# A nanobody against a Basidiomycota ACB domain-containing protein

The target is an ACB domain-containing protein from Basidiomycota.

Target sequence: MDPHQLLDAQFNRAVEIVQGLPKTGPIQTGYEEKLNMYSLYKQATIGNVTSPRPGLLDMLGRAKWDAWAKLKDMNPYEAKWRYVDALLKVLTLKYLFVDWILSFF

Starting nanobody, numbered sequentially along the chain: QVQLQESGGGLVQAGGSLRLSCAASGRTDSIFGMGWYRQAPGKEREFVATIAYSGETAYADSVKGRFTISRDNAKNTVYLQMNSLKPEDTAVYYCAALGWGLRDLQEDGGPPYYWGQGTQVTVSS

Predicted starting complex, target first:
Amino acid sequence: MDPHQLLDAQFNRAVEIVQGLPKTGPIQTGYEEKLNMYSLYKQATIGNVTSPRPGLLDMLGRAKWDAWAKLKDMNPYEAKWRYVDALLKVLTLKYLFVDWILSFF
Amino acid sequence: QVQLQESGGGLVQAGGSLRLSCAASGRTDSIFGMGWYRQAPGKEREFVATIAYSGETAYADSVKGRFTISRDNAKNTVYLQMNSLKPEDTAVYYCAALGWGLRDLQEDGGPPYYWGQGTQVTVSS
């Protein structure tokens, strides 16, 4: 498997893991890291932000937009491996069982 | 599964002050921001003030300069200091929390809001 195909598979699996989390489960992280992961996801899947910055009353939308805009022109494969790495960090900090975590990948 | 409890409402004369409190409990680690909304009888619920996890604040134009939102991170509590109160400030004031958990980070839709039961503020002339 070439390195880009392997990374795509790892990224897709990481996206599935996040989407499968319980809404109210113990696996959480801070807002700076969530904004980082959001921005990497958008940069990897869409590329550069092209929408206008949200209005003042949409504070989460503005934070999301700002985080995404900072990644302008980041290589999409770099965005993917950074997303996977960020998720692994969250899972490792919460569980401390590396073998269990690696079984998801 | 965030629970919000407001307190501090009551009756006050015009020009007076009140301080509202809202304590959050449950999965508070998913709260991006908290804020205050109000609803007068026969009117739609309207935005008053919000404070994000970063400390960034926003206010409705009708309360700017009179109301101040603040947060005590140690107690997961937000406050609304309401000064120079007017009869038109009479409403039920609701605490709201904007949840954004790890599962939600890939969704395009808005995150879920959690609401308190509300506290009555009555400003007499």

All structures and binding effects here are computed rather than measured, so experiments could tell a different story.

## 1. Position 32

The first mutant swaps F to Y at position 32 in CDR1, where the binder's phenylalanine rests against target Y31, M59, L60 and A63. The swap is predicted to be neutral, and the starting design remains the current lead. Tyrosine keeps target Y31 and L60 but leaves M59 and A63, suggesting that the ring still serves while the hydroxyl brings no net gain.

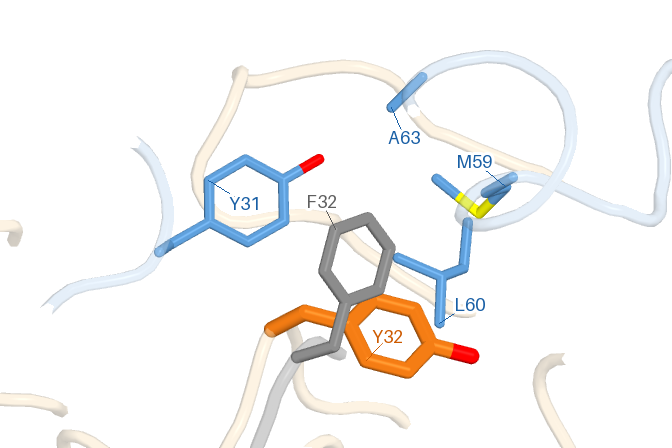
F to Y at position 32, with the old side chain gray, the new one orange, and target Y31, M59, L60 and A63 blue. Each close-up shows one of several predicted models, with close polar atoms joined by dashes; only those that persist from model to model count as bonds in the text.

## 2. Position 32

Next comes F to N at position 32, facing the same largely nonpolar patch. This mutant ranks worse and is set aside. The model cannot place it reliably, but a small polar amide is plausibly a poor substitute for an aromatic ring on such a surface.

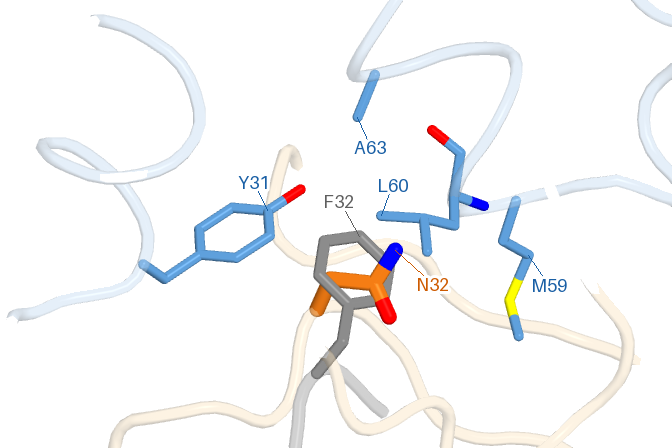
F to N at position 32, with target Y31, M59, L60 and A63.

## 3. Positions 52 and 103

A to L at position 52 in CDR2 accompanies R to D at position 103 in CDR3. The alanine touches target M59; the arginine hydrogen-bonds to the backbone of target Q19 and L21 and lies along L21 and K23. The pair is computed to be unfavorable and is dropped. No dependable structure emerges, and either the added bulk or the reversed charge could be responsible.

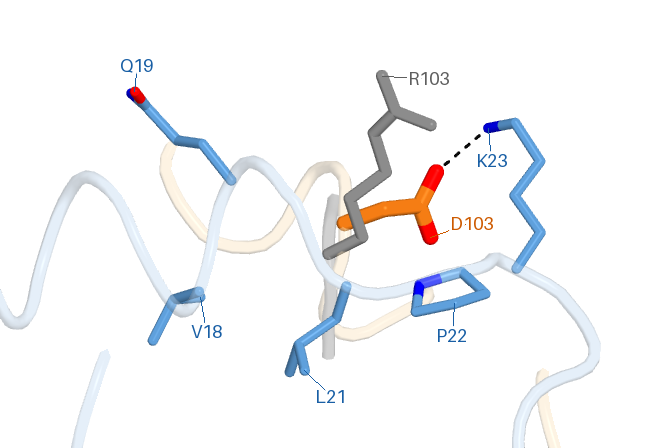
R to D at position 103, with target Q19, L21 and K23.

## 4. Positions 103 and 111

R to S at position 103 replaces the same arginine, alongside P to Y at position 111, a CDR3 proline touching target L60. The mutant is more likely to bind, by the model, and becomes the current lead. Serine retains only target L21, and tyrosine finds no stable partner. The arginine's hydrogen bonds appear dispensable, though neither swap can be credited alone.

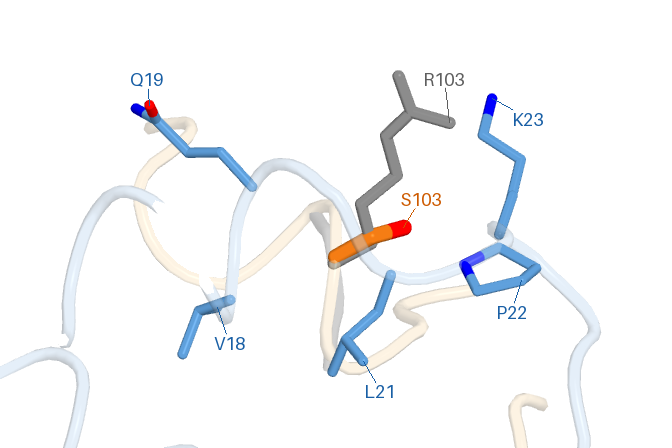
R to S at position 103, with target Q19, L21 and K23.

## 5. Position 52

A to N at position 52 puts an amide where a methyl group meets target M59. The swap is predicted to be harmless but is not kept. Asparagine maintains that contact while binder E56 and A58 lose theirs with M59, so the site seems to accept a somewhat larger residue without profiting from it.

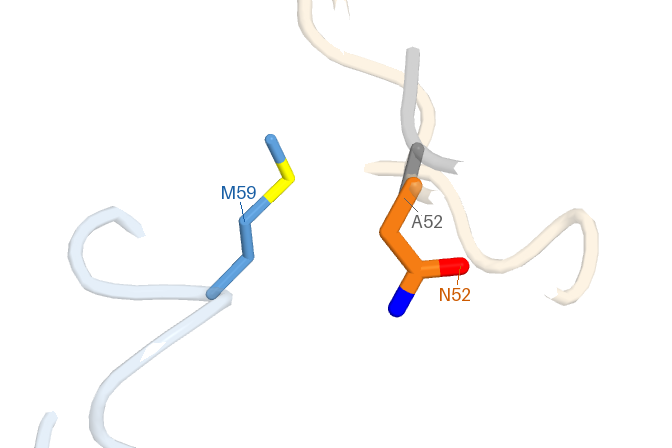
A to N at position 52, with target M59.

## 6. Position 101

G to S at position 101 adds a side chain where CDR3 only grazes target K23, Q28 and K34. The mutant ranks better and takes over as the current lead. Serine settles against target K23, and backbone hydrogen bonds form between binder residues 30 to 32 and target Y31. The added contact may help, as may a loop made less flexible by losing glycine.

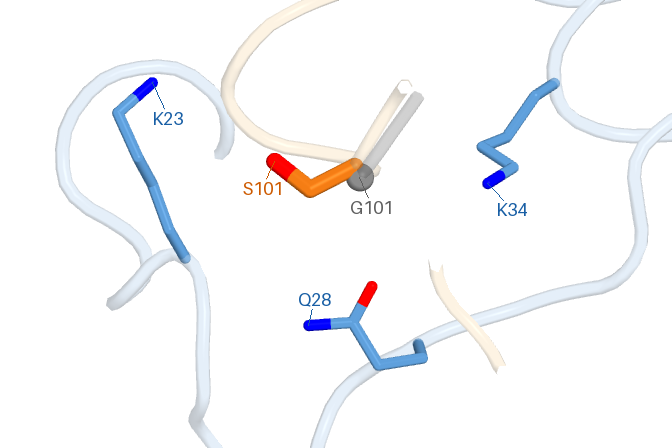
G to S at position 101, with target K23, Q28 and K34.

## 7. Position 106

Q to N at position 106 shortens a CDR3 side chain that touches target V18 and Y41 and hydrogen-bonds to Y83. The swap is predicted to be deleterious, and the current lead stands. Asparagine keeps target Y41 and the bond to Y83, but both it and binder L102 lose target V18. In this setting, the shorter reach may loosen nearby packing.

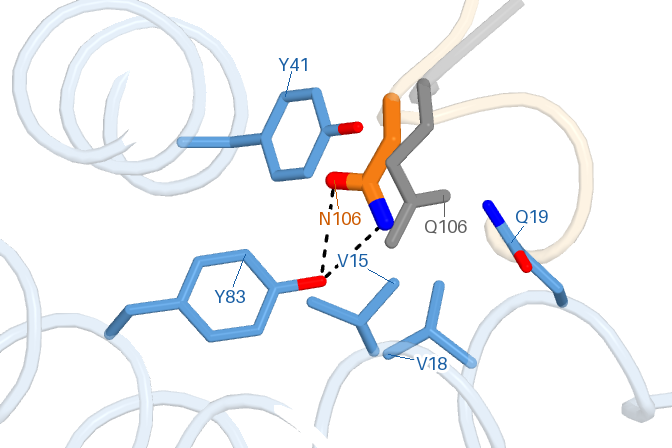
Q to N at position 106, with target V18, Y41 and Y83.

## 8. Position 53

Y to V at position 53 replaces a CDR2 ring lying against target Y31 and L35. By the model, this mutant is less likely to bind, so tyrosine stays. Valine reaches only target Y31, and CDR1 loses its backbone hydrogen bonds to that residue. A short, branched side chain probably covers this helix less well than a ring.

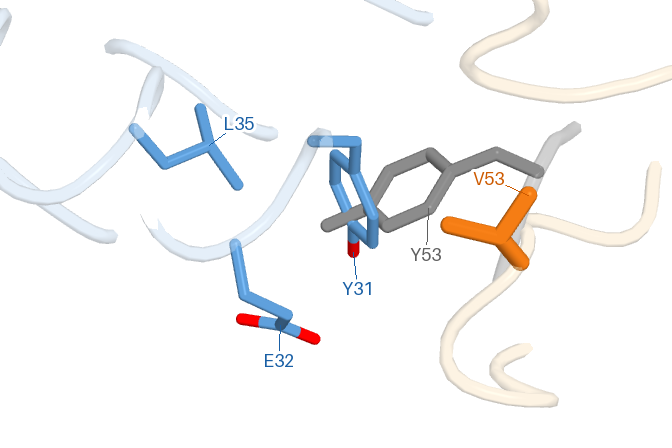
Y to V at position 53, with target Y31, E32 and L35.

## 9. Positions 99 and 105

This mutant combines G to A at position 99 with L to V at position 105, both in CDR3. The glycine has no lasting contact, whereas the leucine meets target V18, K34, M37 and Y38. The ranking is essentially unchanged, and neither swap is adopted. Alanine also lacks a partner, and valine keeps all but target V18, suggesting that a smaller hydrophobic residue suffices.

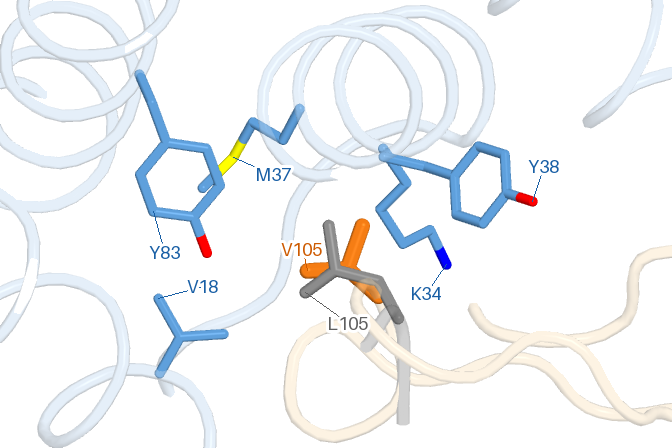
L to V at position 105, with target V18, K34, M37 and Y38.

## 10. Positions 32 and 106

F to M at position 32 is paired with Q to W at position 106. The phenylalanine sits among target Y31, M59, L60 and A63, while the glutamine touches target V18 and Y41 and bonds to Y83. The mutant ranks far worse and is discarded. Its placement is uncertain; losing a ring at one site or crowding the other with an indole could each contribute.

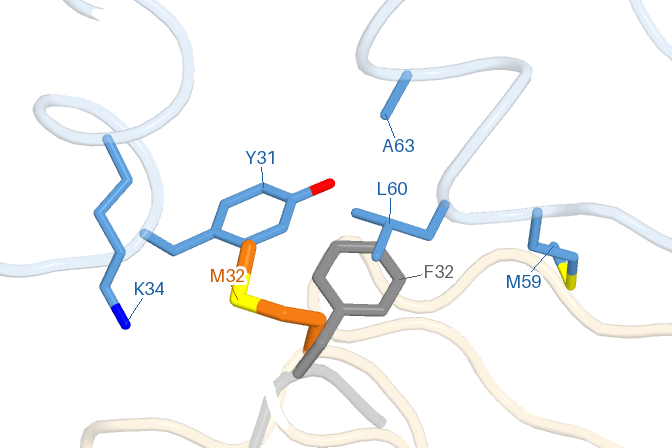
F to M at position 32, with target Y31, M59, L60 and A63.

## 11. Positions 58 and 112

A to V at position 58 in CDR2 comes with P to D at position 112 in CDR3. The alanine merely brushes target L56 and M59, and the proline has no consistent contact. The pair is computed to be favorable and enters the current lead. Valine nestles against target L56 and L57, while aspartate forms a salt bridge with target K23. Both suit their partners chemically, and their contributions cannot be separated.

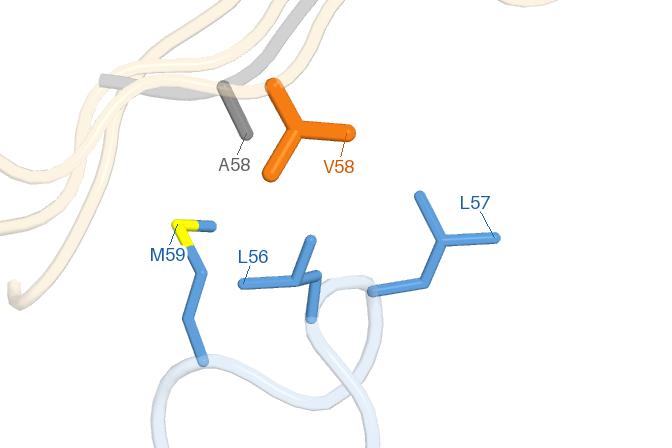
A to V at position 58, with target L56, L57 and M59.

## 12. Position 102

L to E at position 102 changes a CDR3 residue surrounded by target V18, L21, I27, T29 and K34. The swap is predicted to be severely harmful and is rejected. No trustworthy arrangement of the complex results. The likely cost is stripping water from a carboxylate in a mostly nonpolar pocket, which target K34 apparently cannot offset.

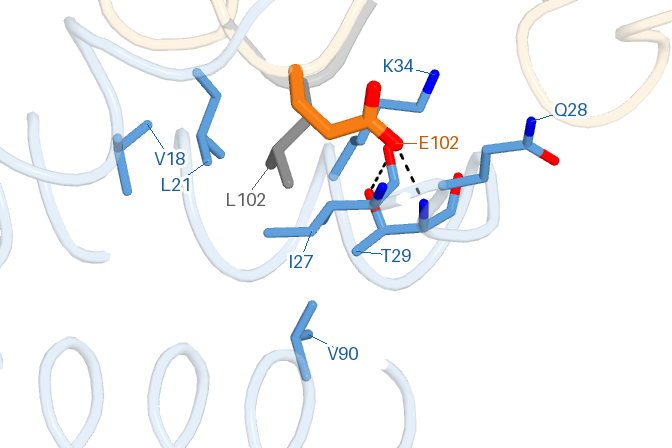
L to E at position 102, with target V18, L21, I27, T29 and K34.

## 13. Positions 50, 56 and 106

The swaps are T to G at position 50 and E to Q at position 56, both in CDR2, plus Q to M at position 106. Threonine touches target M59, glutamate meets target L56 and pairs with R62, and glutamine engages target Y41 and Y83. The mutant ranks worse, leaving the current lead in place.

Both new CDR2 residues only skim target M59. Methionine spreads across target V15, V18, Q19 and Y41 but lacks the hydrogen bond to Y83. Its wider nonpolar contact seemingly fails to repay the combined losses.

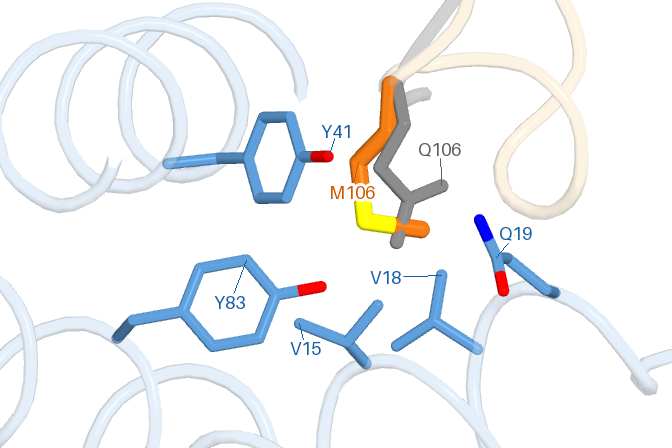
Q to M at position 106, with target V15, V18, Q19, Y41 and Y83.

## 14. Positions 29 and 53

D to R at position 29 in CDR1 joins Y to E at position 53. The aspartate lightly touches target Q28 through Y31 and K34; the tyrosine lies on target Y31 and E32. The combination is computed to be unfavorable and is not retained. Arginine contacts target Q28, and glutamate keeps only Y31. Losing the ring, or placing an acid near target E32, may matter, although the arginine could also contribute.

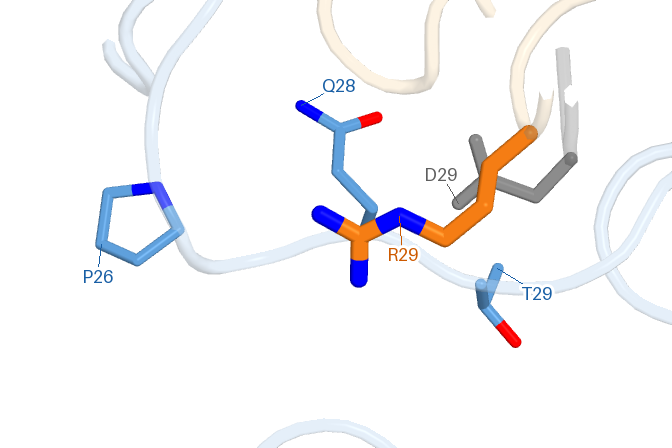
D to R at position 29, with target P26, Q28 and T29.

## 15. Positions 27, 53 and 108

This mutant carries R to N at position 27 in CDR1, Y to N at position 53, and D to M at position 108 in CDR3. Beforehand, arginine hydrogen-bonds to the backbone of target T24 and G25, tyrosine covers target Y31 and E32, and aspartate just reaches target K42. The mutant is much less likely to bind, by the model, and is abandoned.

Binder N27 only grazes target Q28, binder N53 keeps target Y31, and the methionine has no regular partner. The lost hydrogen bonds and aromatic surface may compound each other.

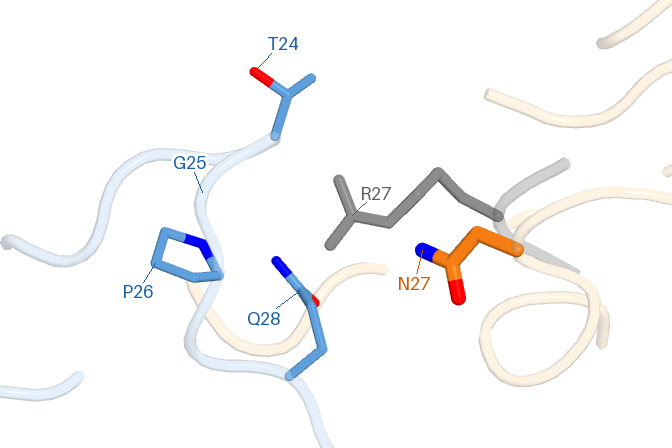
R to N at position 27, with target T24, G25 and Q28.

## 16. Positions 33, 105 and 106

G to T at position 33 in CDR1 is combined with L to V at position 105 and Q to N at position 106. The glycine hardly meets target M59, the leucine touches target V18, K34, M37, Y38 and Y83, and the glutamine engages target Y41 and Y83. Together the swaps are predicted to be beneficial, and all pass into the current lead.

Threonine rests on target M59, valine holds K34, M37 and Y38, and asparagine hydrogen-bonds to target Q19 as well as Y83. Asparagine alone ranks worse in mutant 7, so either its surroundings now suit it or the other swaps outweigh its cost.

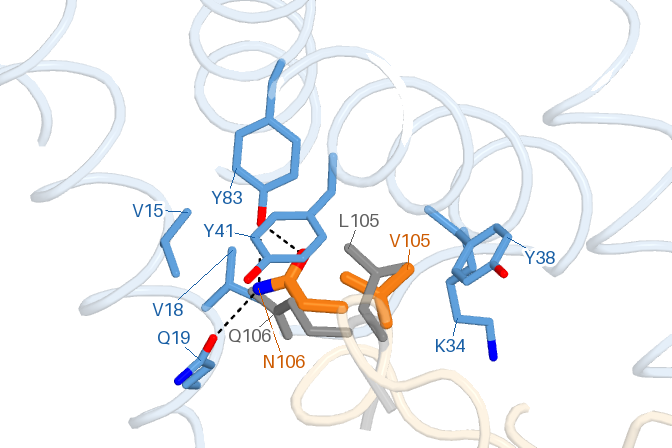
L to V at position 105 and Q to N at position 106, with target Q19, K34, Y38, Y41 and Y83.

## 17. Position 109

G to D at position 109 adds an acid where CDR3 makes glancing contact with target K64. The mutant ranks better, and the swap is kept. Aspartate has no persistent target partner, so the contacts do not explain the gain.

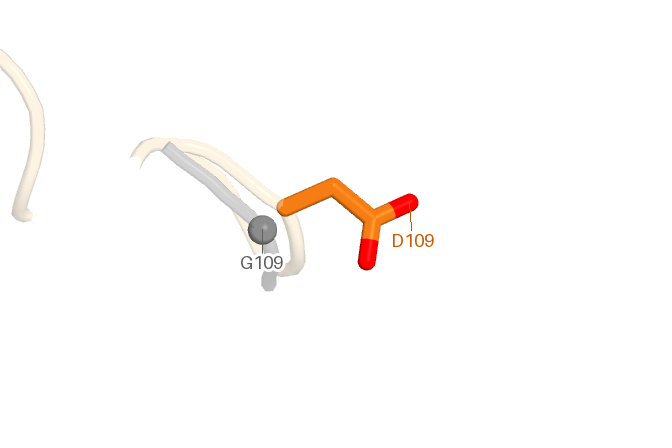
G to D at position 109, with no target residue near enough to draw.

## What the predictions favor

Mutant 17 is the best design overall, ranking far better than the start, with a confidently predicted interface.

Final sequence: QVQLQESGGGLVQAGGSLRLSCAASGRTDSIFTMGWYRQAPGKEREFVATIAYSGETVYADSVKGRFTISRDNAKNTVYLQMNSLKPEDTAVYYCAALGWSLSDVNEDDGYDYYWGQGTQVTVSS

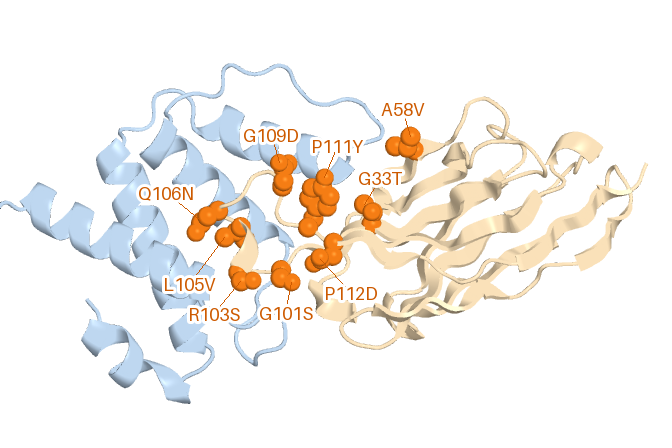
The final complex, with the target pale blue, the binder pale orange, and side chains that differ from the start as orange spheres.

The predictions favor a hydrophobic center in CDR3. Binder L102 occupies the pocket around target L21, I27 and M37, and position 105 accepts leucine or valine. Binder W100, never varied, spans target K34, L35, Y38, L60 and K64. Aromatic rings are preferred at binder positions 32 and 53, beside target Y31, while modest side chains such as binder T33, T50 and V58 gather around target M59.

Polar contacts surround this center. The favored designs keep an amide at position 106 for target Y83, its preferred length perhaps depending on context, and serines at 101 and 103. In the final model, binder R27 bonds to the target backbone, binder D104 and D112 pair with target K23, and binder D108 pairs with target K42. Aspartate is also favored at 109.

The predictions argue against an acid at binder position 102 and against removing the rings at 32 and 53. On the weaker evidence of combined swaps, they also discourage a nonpolar residue at 106 and the loss of binder R27 or D108.